# Designing a minibinder against ComFB

A tryptophan, the only one in its chain, marks the binding site on the target, late competence development protein ComFB from Methylomonas.

Target sequence: MFDICNYYEQLVTDQLWQLKEQSEETLPPSFLMDVACLALNSLPNCYVRNLVDKGAGMTEKEHQDMRDAAMKAIEQAILVVNRHPHDARDE

Starting binder, 86 residues: MLRIIERLLRTVEEIYEIAEYPARRKILRQLLEMIRRLLREKGGGITREEAVDLIRKVYIHVKFMKDPRLEEHLRRVKALLEEARN

Predicted complex (target, then binder):
């Protein structure tokens, strides 16, 4: 069984879940998924076999840098999805 | 060290019940498996080094969640870490 994880996926989905819960509006699932895909596709790959060991092996600065990169990727992805409402899957 | 790790397990189980975010549940499941495996395989033979390493990993990840609902749990994990180091 393939038990491979992407650490940026953990960071992006965690931040998007938080955005969903903090938003006064209901964010459509399709919007969140489009944002997640665009954000992850703009980030370098970070595949690991063990999320615990990956996080524990980083300094606080390294972890914060990854969180900041994920947040920036999300912010840019939101701008792209909002500029192209048709691409926001009104399909 | 056994008692300390047993208390760590209960603390992480409480965190898991609070954690509704799928990403957090995934990391917590890996932590729980590591804790349960250590208890199952070593029990009273758990060394200080093994205990400190595992508690440190829990502390780091719970801290990275930056969740105000977990501040009590984070404090308890830090206390367990200090206890294991002494």
């Amino acid at each position: 069984m393939f038990d491979i994880c992407n650490y940026y996926e953990q960071l992006v989905t965690d931040q998007l879940w938080q955005l969903k819960e903090q938003s006064e509006e209901t964010l459509p699932p399709s919007f969140l998924m489009d944002v997640a895909c665009l954000a992850l596709n703009s980030l370098p790959n970070c595949y690991v076999r063990n999320l615990v060991d990956k996080g524990a092996g980083m300094t606080e600065k390294e972890h914060q840098d990854m969180r900041d990169a994920a947040m920036k990727a999300i912010e840019q992805a939101i701008l792209v999805v909002n500029r192209h409402p048709h691409d926001a899957r009104d399909e | 060290m056994l008692r300390i790790i047993e208390r760590l397990l209960r603390t992480v189980e409480e965190i898991y019940e609070i954690a509704e975010y799928p990403a957090r549940r995934k990391i917590l499941r890996q932590l729980l498996e590591m804790i349960r495996r250590l208890l199952r395989e070593k029990g009273g033979g758990i060394t200080r080094e093994e205990a400190v390493d595992l508690i440190r990993k829990v502390y780091i990840h719970v801290k990275f969640m930056k969740d105000p609902r977990l501040e009590e749990h984070l404090r308890r994990v830090k206390a367990l870490l200090e206890e294991a180091r002494n």

The binder's second helix and the loop before it meet target Trp17 and Asp14. Its second and third helices share target Val52, and the third continues toward target Glu60 and His63. All structures and outcomes here are computed predictions, and none comes from an experiment.

1. The edit p.Lys63Trp replaces a third-helix lysine that forms a salt bridge with target Glu60. Predicted binding is about the same, so the starting design stays. The tryptophan rests against Glu60, and that contact may make up for the lost charge pair.

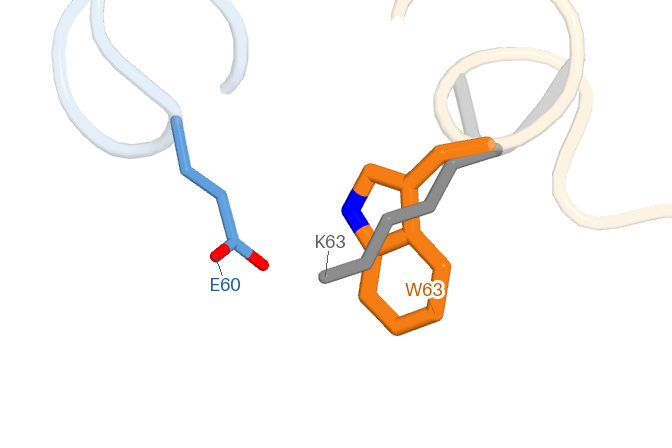
The edit p.Lys63Trp beside target Glu60, with the old side chain gray, the new one orange and the target blue. The close-ups each come from a single predicted structure, whose polar contacts are dashed; a bond that most other predictions lack is treated as absent in the text.

2. In p.Lys66Glu, the old loop lysine hydrogen-bonds to target Gln64 and lies near the positive target Arg67. The variant is predicted to bind better and becomes the best design so far. Glutamate forms a salt bridge with Arg67, so the gain probably comes from turning repulsion into attraction.

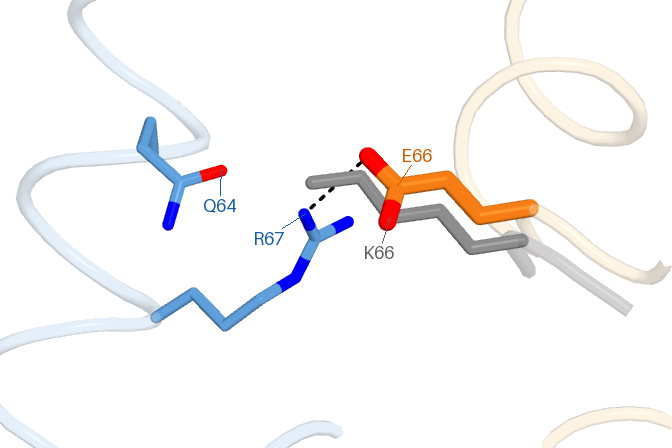
The edit p.Lys66Glu with target Gln64 and Arg67.

3. On the second helix, p.Ile27Leu reshapes a side chain lying against target Leu51. This variant is predicted to bind worse and is dropped. Leucine reaches target Leu51 and Val52, and contacts appear elsewhere, but binder residues 21 to 23 lose contacts with target Gln18, Trp17 and Gln10. Moving the branch point may shift how the helix sits.

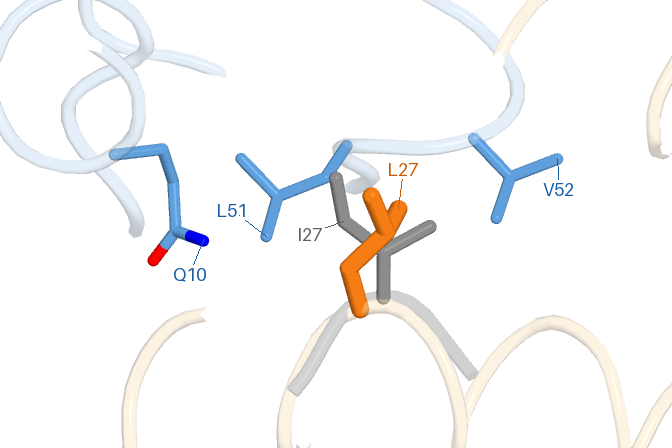
The edit p.Ile27Leu with target Gln10, Leu51 and Val52.

4. The edit p.Lys57Val removes a third-helix lysine that touches target Val52 and Ala56 and pairs with target Asp53. Predicted binding is worse, so lysine stays. Of those partners, valine keeps only Ala56. The lost salt bridge is a likely cause, though contacts around target Trp17 also slip.

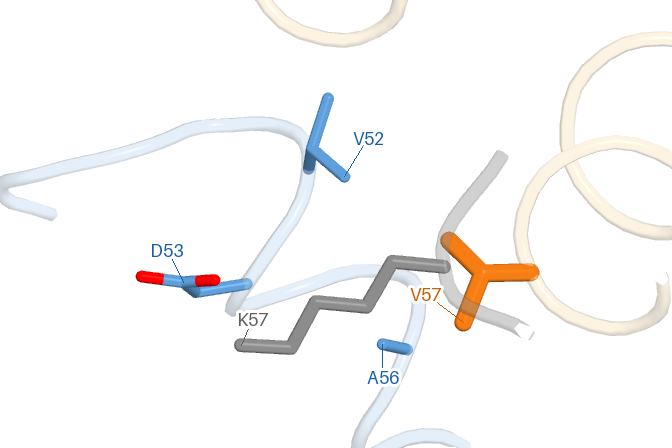
The edit p.Lys57Val with target Val52, Asp53 and Ala56.

5. With p.Leu31Ala, a second-helix leucine touching target Val52 shrinks to alanine. The design is predicted to bind better, and the edit is carried forward. Alanine only grazes Val52, while binder His61 gains a hydrogen bond to the backbone of target Leu51. Less bulk may let neighbouring residues settle more comfortably.

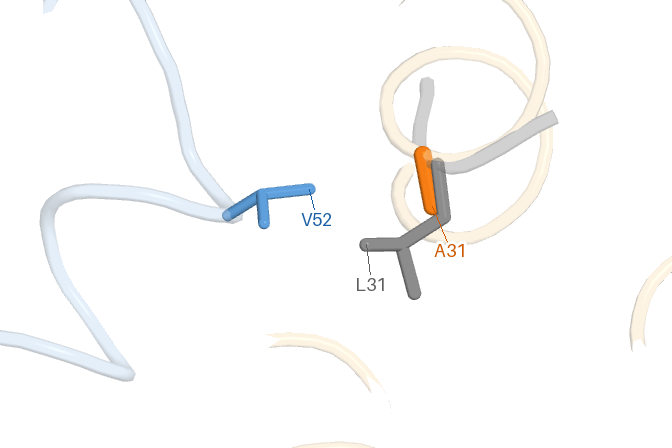
The edit p.Leu31Ala with target Val52.

6. Next, p.Ala31Ser adds a hydroxyl to that alanine, which scarcely reaches target Val52. The variant is predicted to bind worse, and alanine remains. Serine makes as little contact, while binder His61 loses its hydrogen bonds to the backbone of target Leu51 and Val52. A polar group probably sits poorly beside this nonpolar patch.

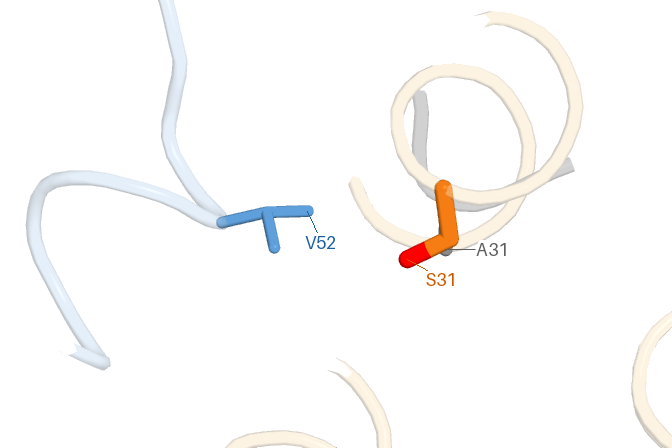
The edit p.Ala31Ser with target Val52.

7. The edit p.Lys57Asn puts a short, neutral amide in place of the lysine that pairs with target Asp53 and touches target Val52 and Ala56. Predicted binding is far worse, and the edit is discarded. No reliable bound arrangement emerges, so there are no new contacts to read. Asparagine may forfeit both lysine's charge and the nonpolar contact that valine partly preserves.

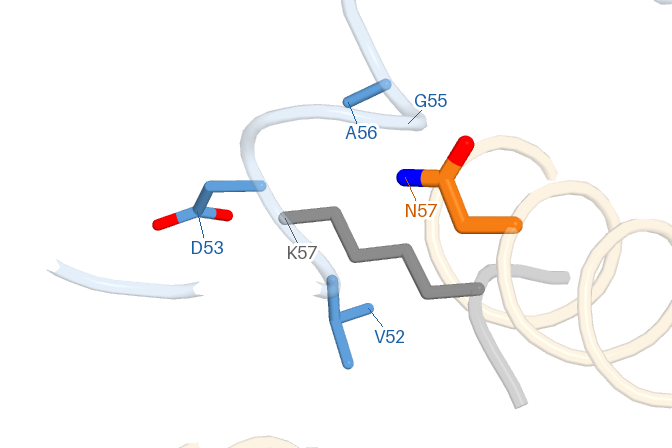
The edit p.Lys57Asn with target Val52, Asp53, Gly55 and Ala56.

8. In p.His61Asn, the outgoing third-helix histidine hydrogen-bonds to the backbone of target Leu51 and Val52 and touches target Val52 and Gly55. Predicted to bind better, this becomes the best design so far. Asparagine keeps the bond and contact with Val52, and binder Phe64 now reaches target Glu60. A smaller polar side chain may fit more easily, even with fewer contacts of its own.

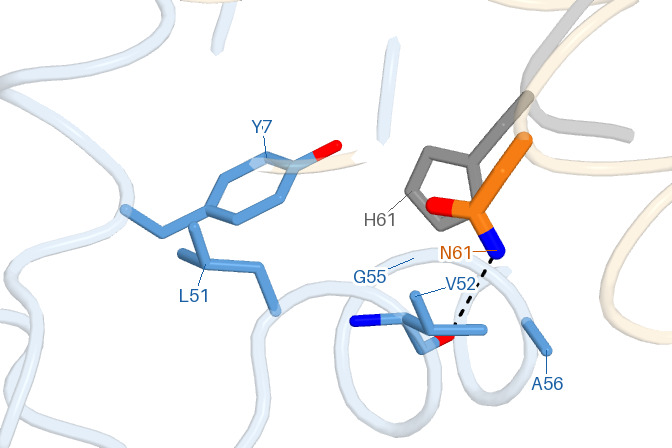
The edit p.His61Asn with target Leu51, Val52 and Gly55.

9. The edit p.Arg24Lys keeps the charge of a second-helix arginine that pairs with target Asp14. It is predicted to bind worse, so arginine is retained. Lysine still makes the salt bridge, but binder Tyr21 loses its contact with Asp14 and its hydrogen bond to target Glu21. Arginine's broader tip may help position the adjacent loop.

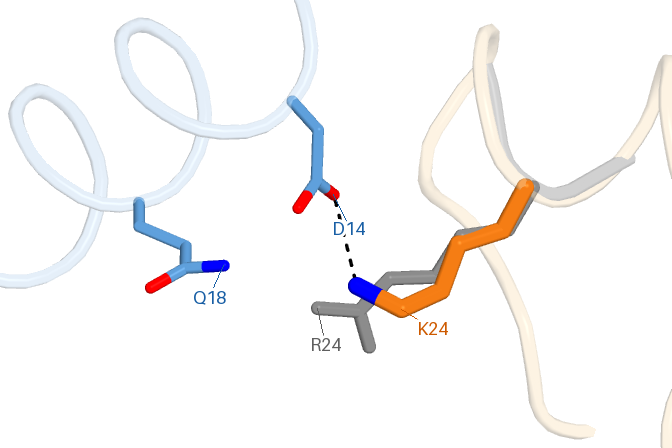
The edit p.Arg24Lys with target Asp14 and Gln18.

10. Nearby, p.Ala23Glu enlarges an alanine that nestles against target Gln10 and Asp14 and bonds to Gln10 through its own backbone. Binding is predicted to be worse, and alanine stays. Glutamate touches target Thr13 instead, and binder Tyr21 loses target Gln18 and Glu21. Extra bulk, or a negative charge near Asp14, could be responsible.

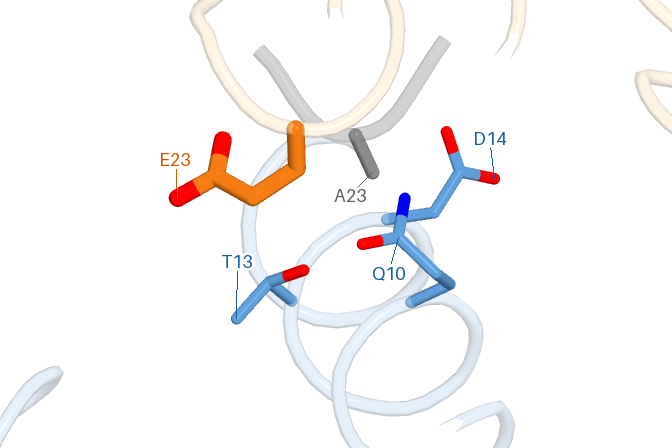
The edit p.Ala23Glu with target Gln10, Thr13 and Asp14.

11. With p.Asn61Asp, an acid replaces the amide that touches target Val52 and bonds to its backbone. Predicted binding hardly changes, so asparagine is kept. Aspartate contacts target Val52 and Gly55 and hydrogen-bonds to the backbone of target Ala56. Compact size seems to matter more here than charge.

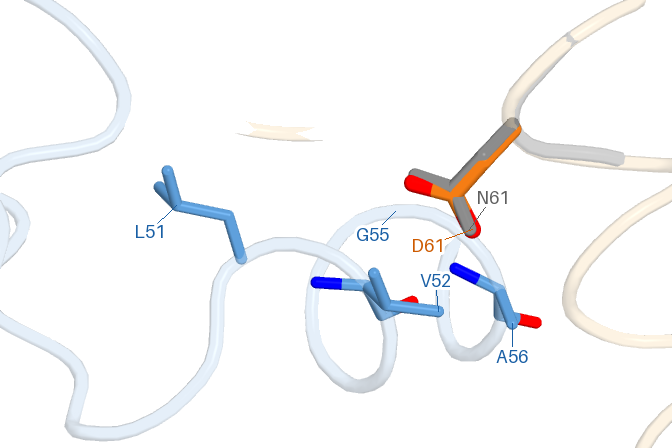
The edit p.Asn61Asp with target Val52, Gly55 and Ala56.

12. The edit p.Gln30His changes a second-helix glutamine that lies against target Leu51 and hydrogen-bonds to its backbone. The two designs are predicted to bind about equally, and glutamine remains. Histidine preserves both interactions, which probably explains the tie; its added contact with target Asn50 brings no clear benefit.

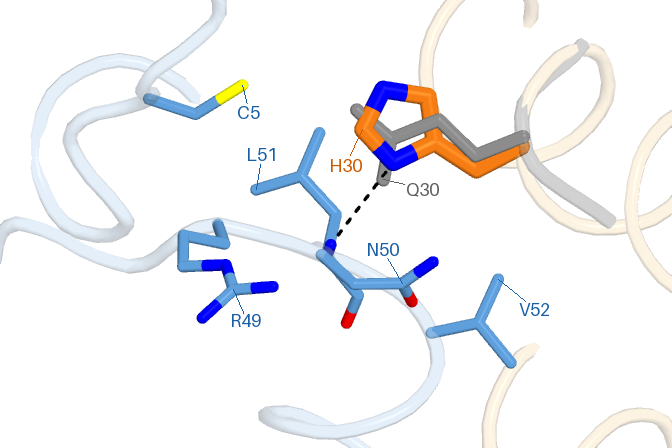
The edit p.Gln30His with target Asn50 and Leu51.

13. In p.Phe64Arg, the original third-helix residue touches target Gly55, Glu60 and His63, and its backbone bonds to target Arg67. Predicted binding is similar, and the edit is not kept. Arginine still touches His63, bonds to the backbone of target Gly55, Met58 and Thr59, and pairs with Glu60. Binder Lys63 loses its own bridge to Glu60, so gains and losses may cancel.

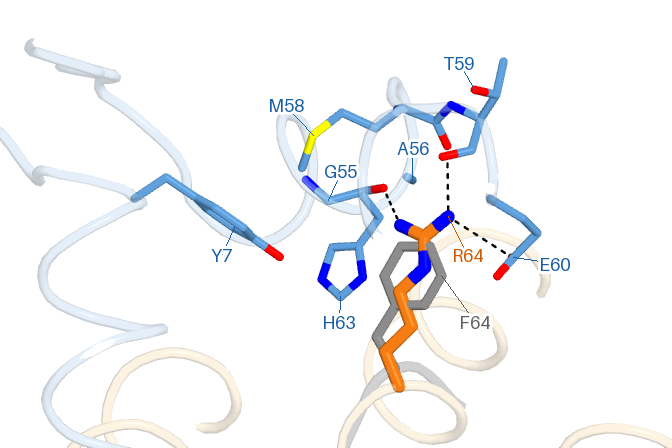
The edit p.Phe64Arg with target Gly55, Met58, Thr59, Glu60 and His63.

14. The edit p.Tyr21Arg replaces a loop tyrosine that spans target Asp14, Trp17, Gln18 and Glu21, hydrogen-bonding to the last. The variant is predicted to bind about as well, leaving tyrosine in place. Arginine lies against Trp17 and engages Asp14 through a salt bridge and a backbone hydrogen bond, perhaps compensating for the ring.

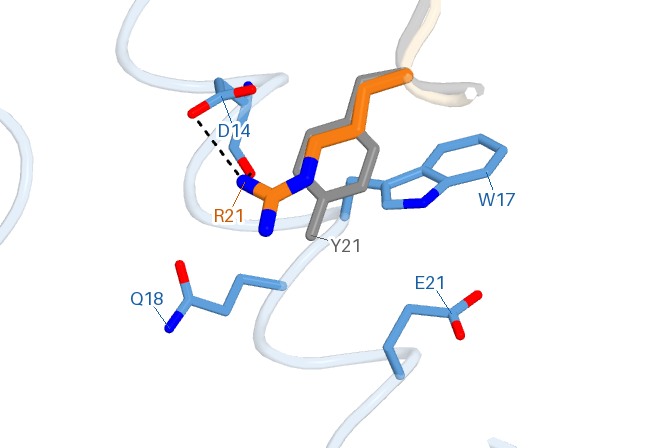
The edit p.Tyr21Arg with target Asp14, Trp17, Gln18 and Glu21.

15. At the start of the second helix, p.Pro22Met replaces a proline resting on target Trp17. It is predicted to bind worse and is set aside. Methionine finds no lasting target contact, and binder Tyr21 loses target Gln18 and Glu21. Proline's rigid ring probably both fits the tryptophan and steadies the loop.

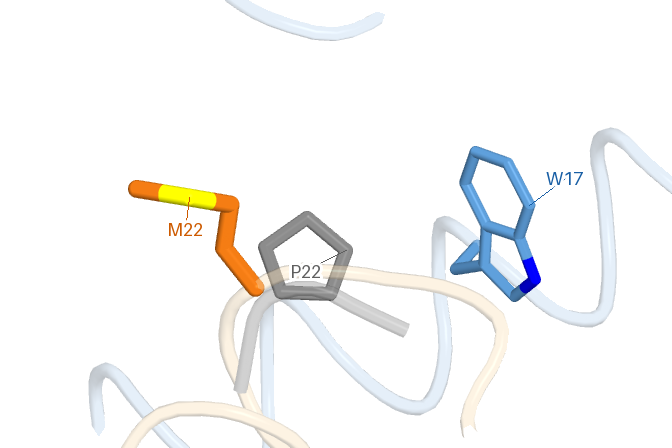
The edit p.Pro22Met with target Trp17.

16. With p.Tyr21Gln, an amide replaces the ring lying across target Asp14, Trp17, Gln18 and Glu21. Predicted binding is essentially unchanged, and tyrosine stays. Glutamine touches only Trp17, but binder Arg24 gains contact with Asp14, and binder Glu20 no longer sits near the like-charged target Glu21. These shifts may offset the lost contacts.

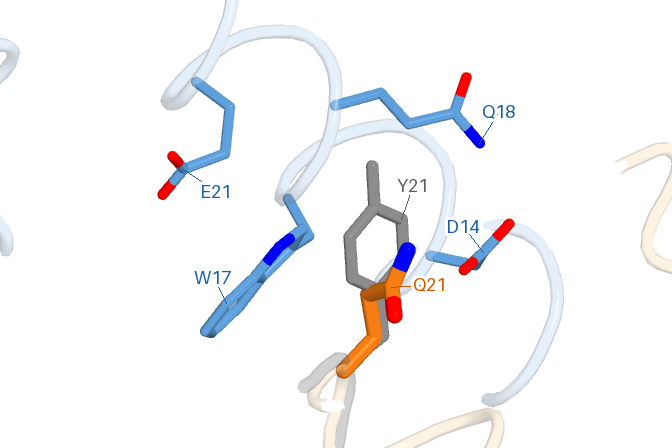
The edit p.Tyr21Gln with target Asp14, Trp17, Gln18 and Glu21.

17. The edit p.Tyr21Thr puts a short, branched residue where tyrosine covers that same stretch of target helix. This variant is predicted to bind comparably and is not adopted. Threonine touches target Asp14 and Trp17 and hydrogen-bonds to Asp14, while binder Arg24 and Glu20 respond as in variant 16. Every residue tried here reaches Trp17, which may be enough.

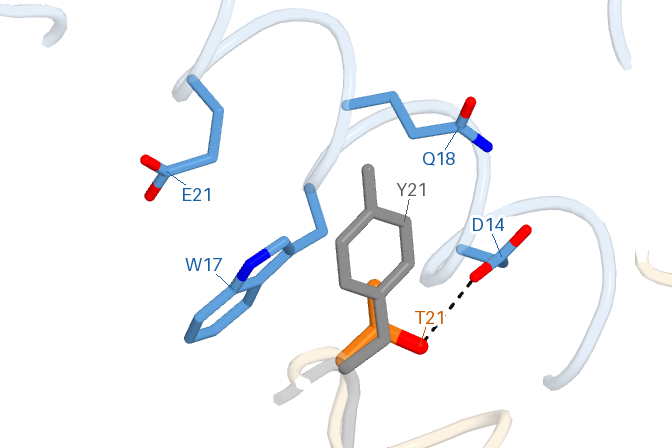
The edit p.Tyr21Thr with target Asp14, Trp17, Gln18 and Glu21.

The best design overall is variant 8, carrying p.Leu31Ala+p.His61Asn+p.Lys66Glu. It is predicted to bind far better than the start, with a confidently modelled interface.

Final sequence: MLRIIERLLRTVEEIYEIAEYPARRKILRQALEMIRRLLREKGGGITREEAVDLIRKVYINVKFMEDPRLEEHLRRVKALLEEARN

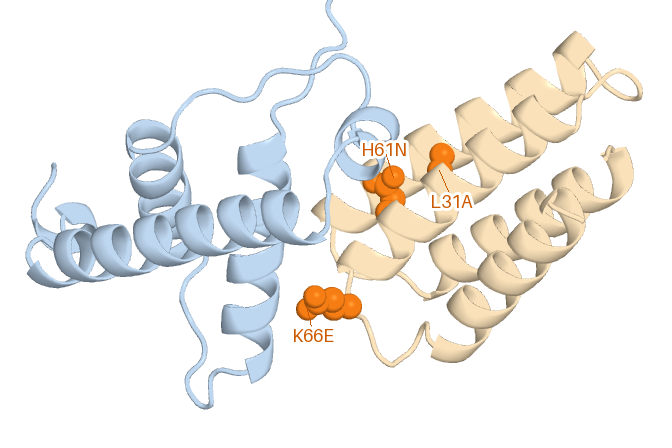
The final complex, with the target pale blue, the binder pale orange and the side chains changed by p.Leu31Ala+p.His61Asn+p.Lys66Glu as orange spheres.

Against this target, the predictions favor matched charges: binder Lys57 opposite target Asp53, binder Glu66 opposite target Arg67, and binder Arg24, in preference to lysine, opposite target Asp14. Around target Leu51 and Val52 they favor fit over bulk, with isoleucine at binder position 27, alanine at 31 and a compact hydrogen-bonding residue, asparagine or aspartate, at 61. Along the target helix bearing Trp17, they favor the binder's rigid Pro22 and small Ala23.

Binder positions 21, 30, 63 and 64 tolerate the replacements tried, each of which keeps a target partner. The predictions argue against a flexible chain at binder position 22, a large acidic residue at 23, leucine at 27, bulk or polarity at 31, a positive charge at 66 and, above all, a short, uncharged replacement for Lys57.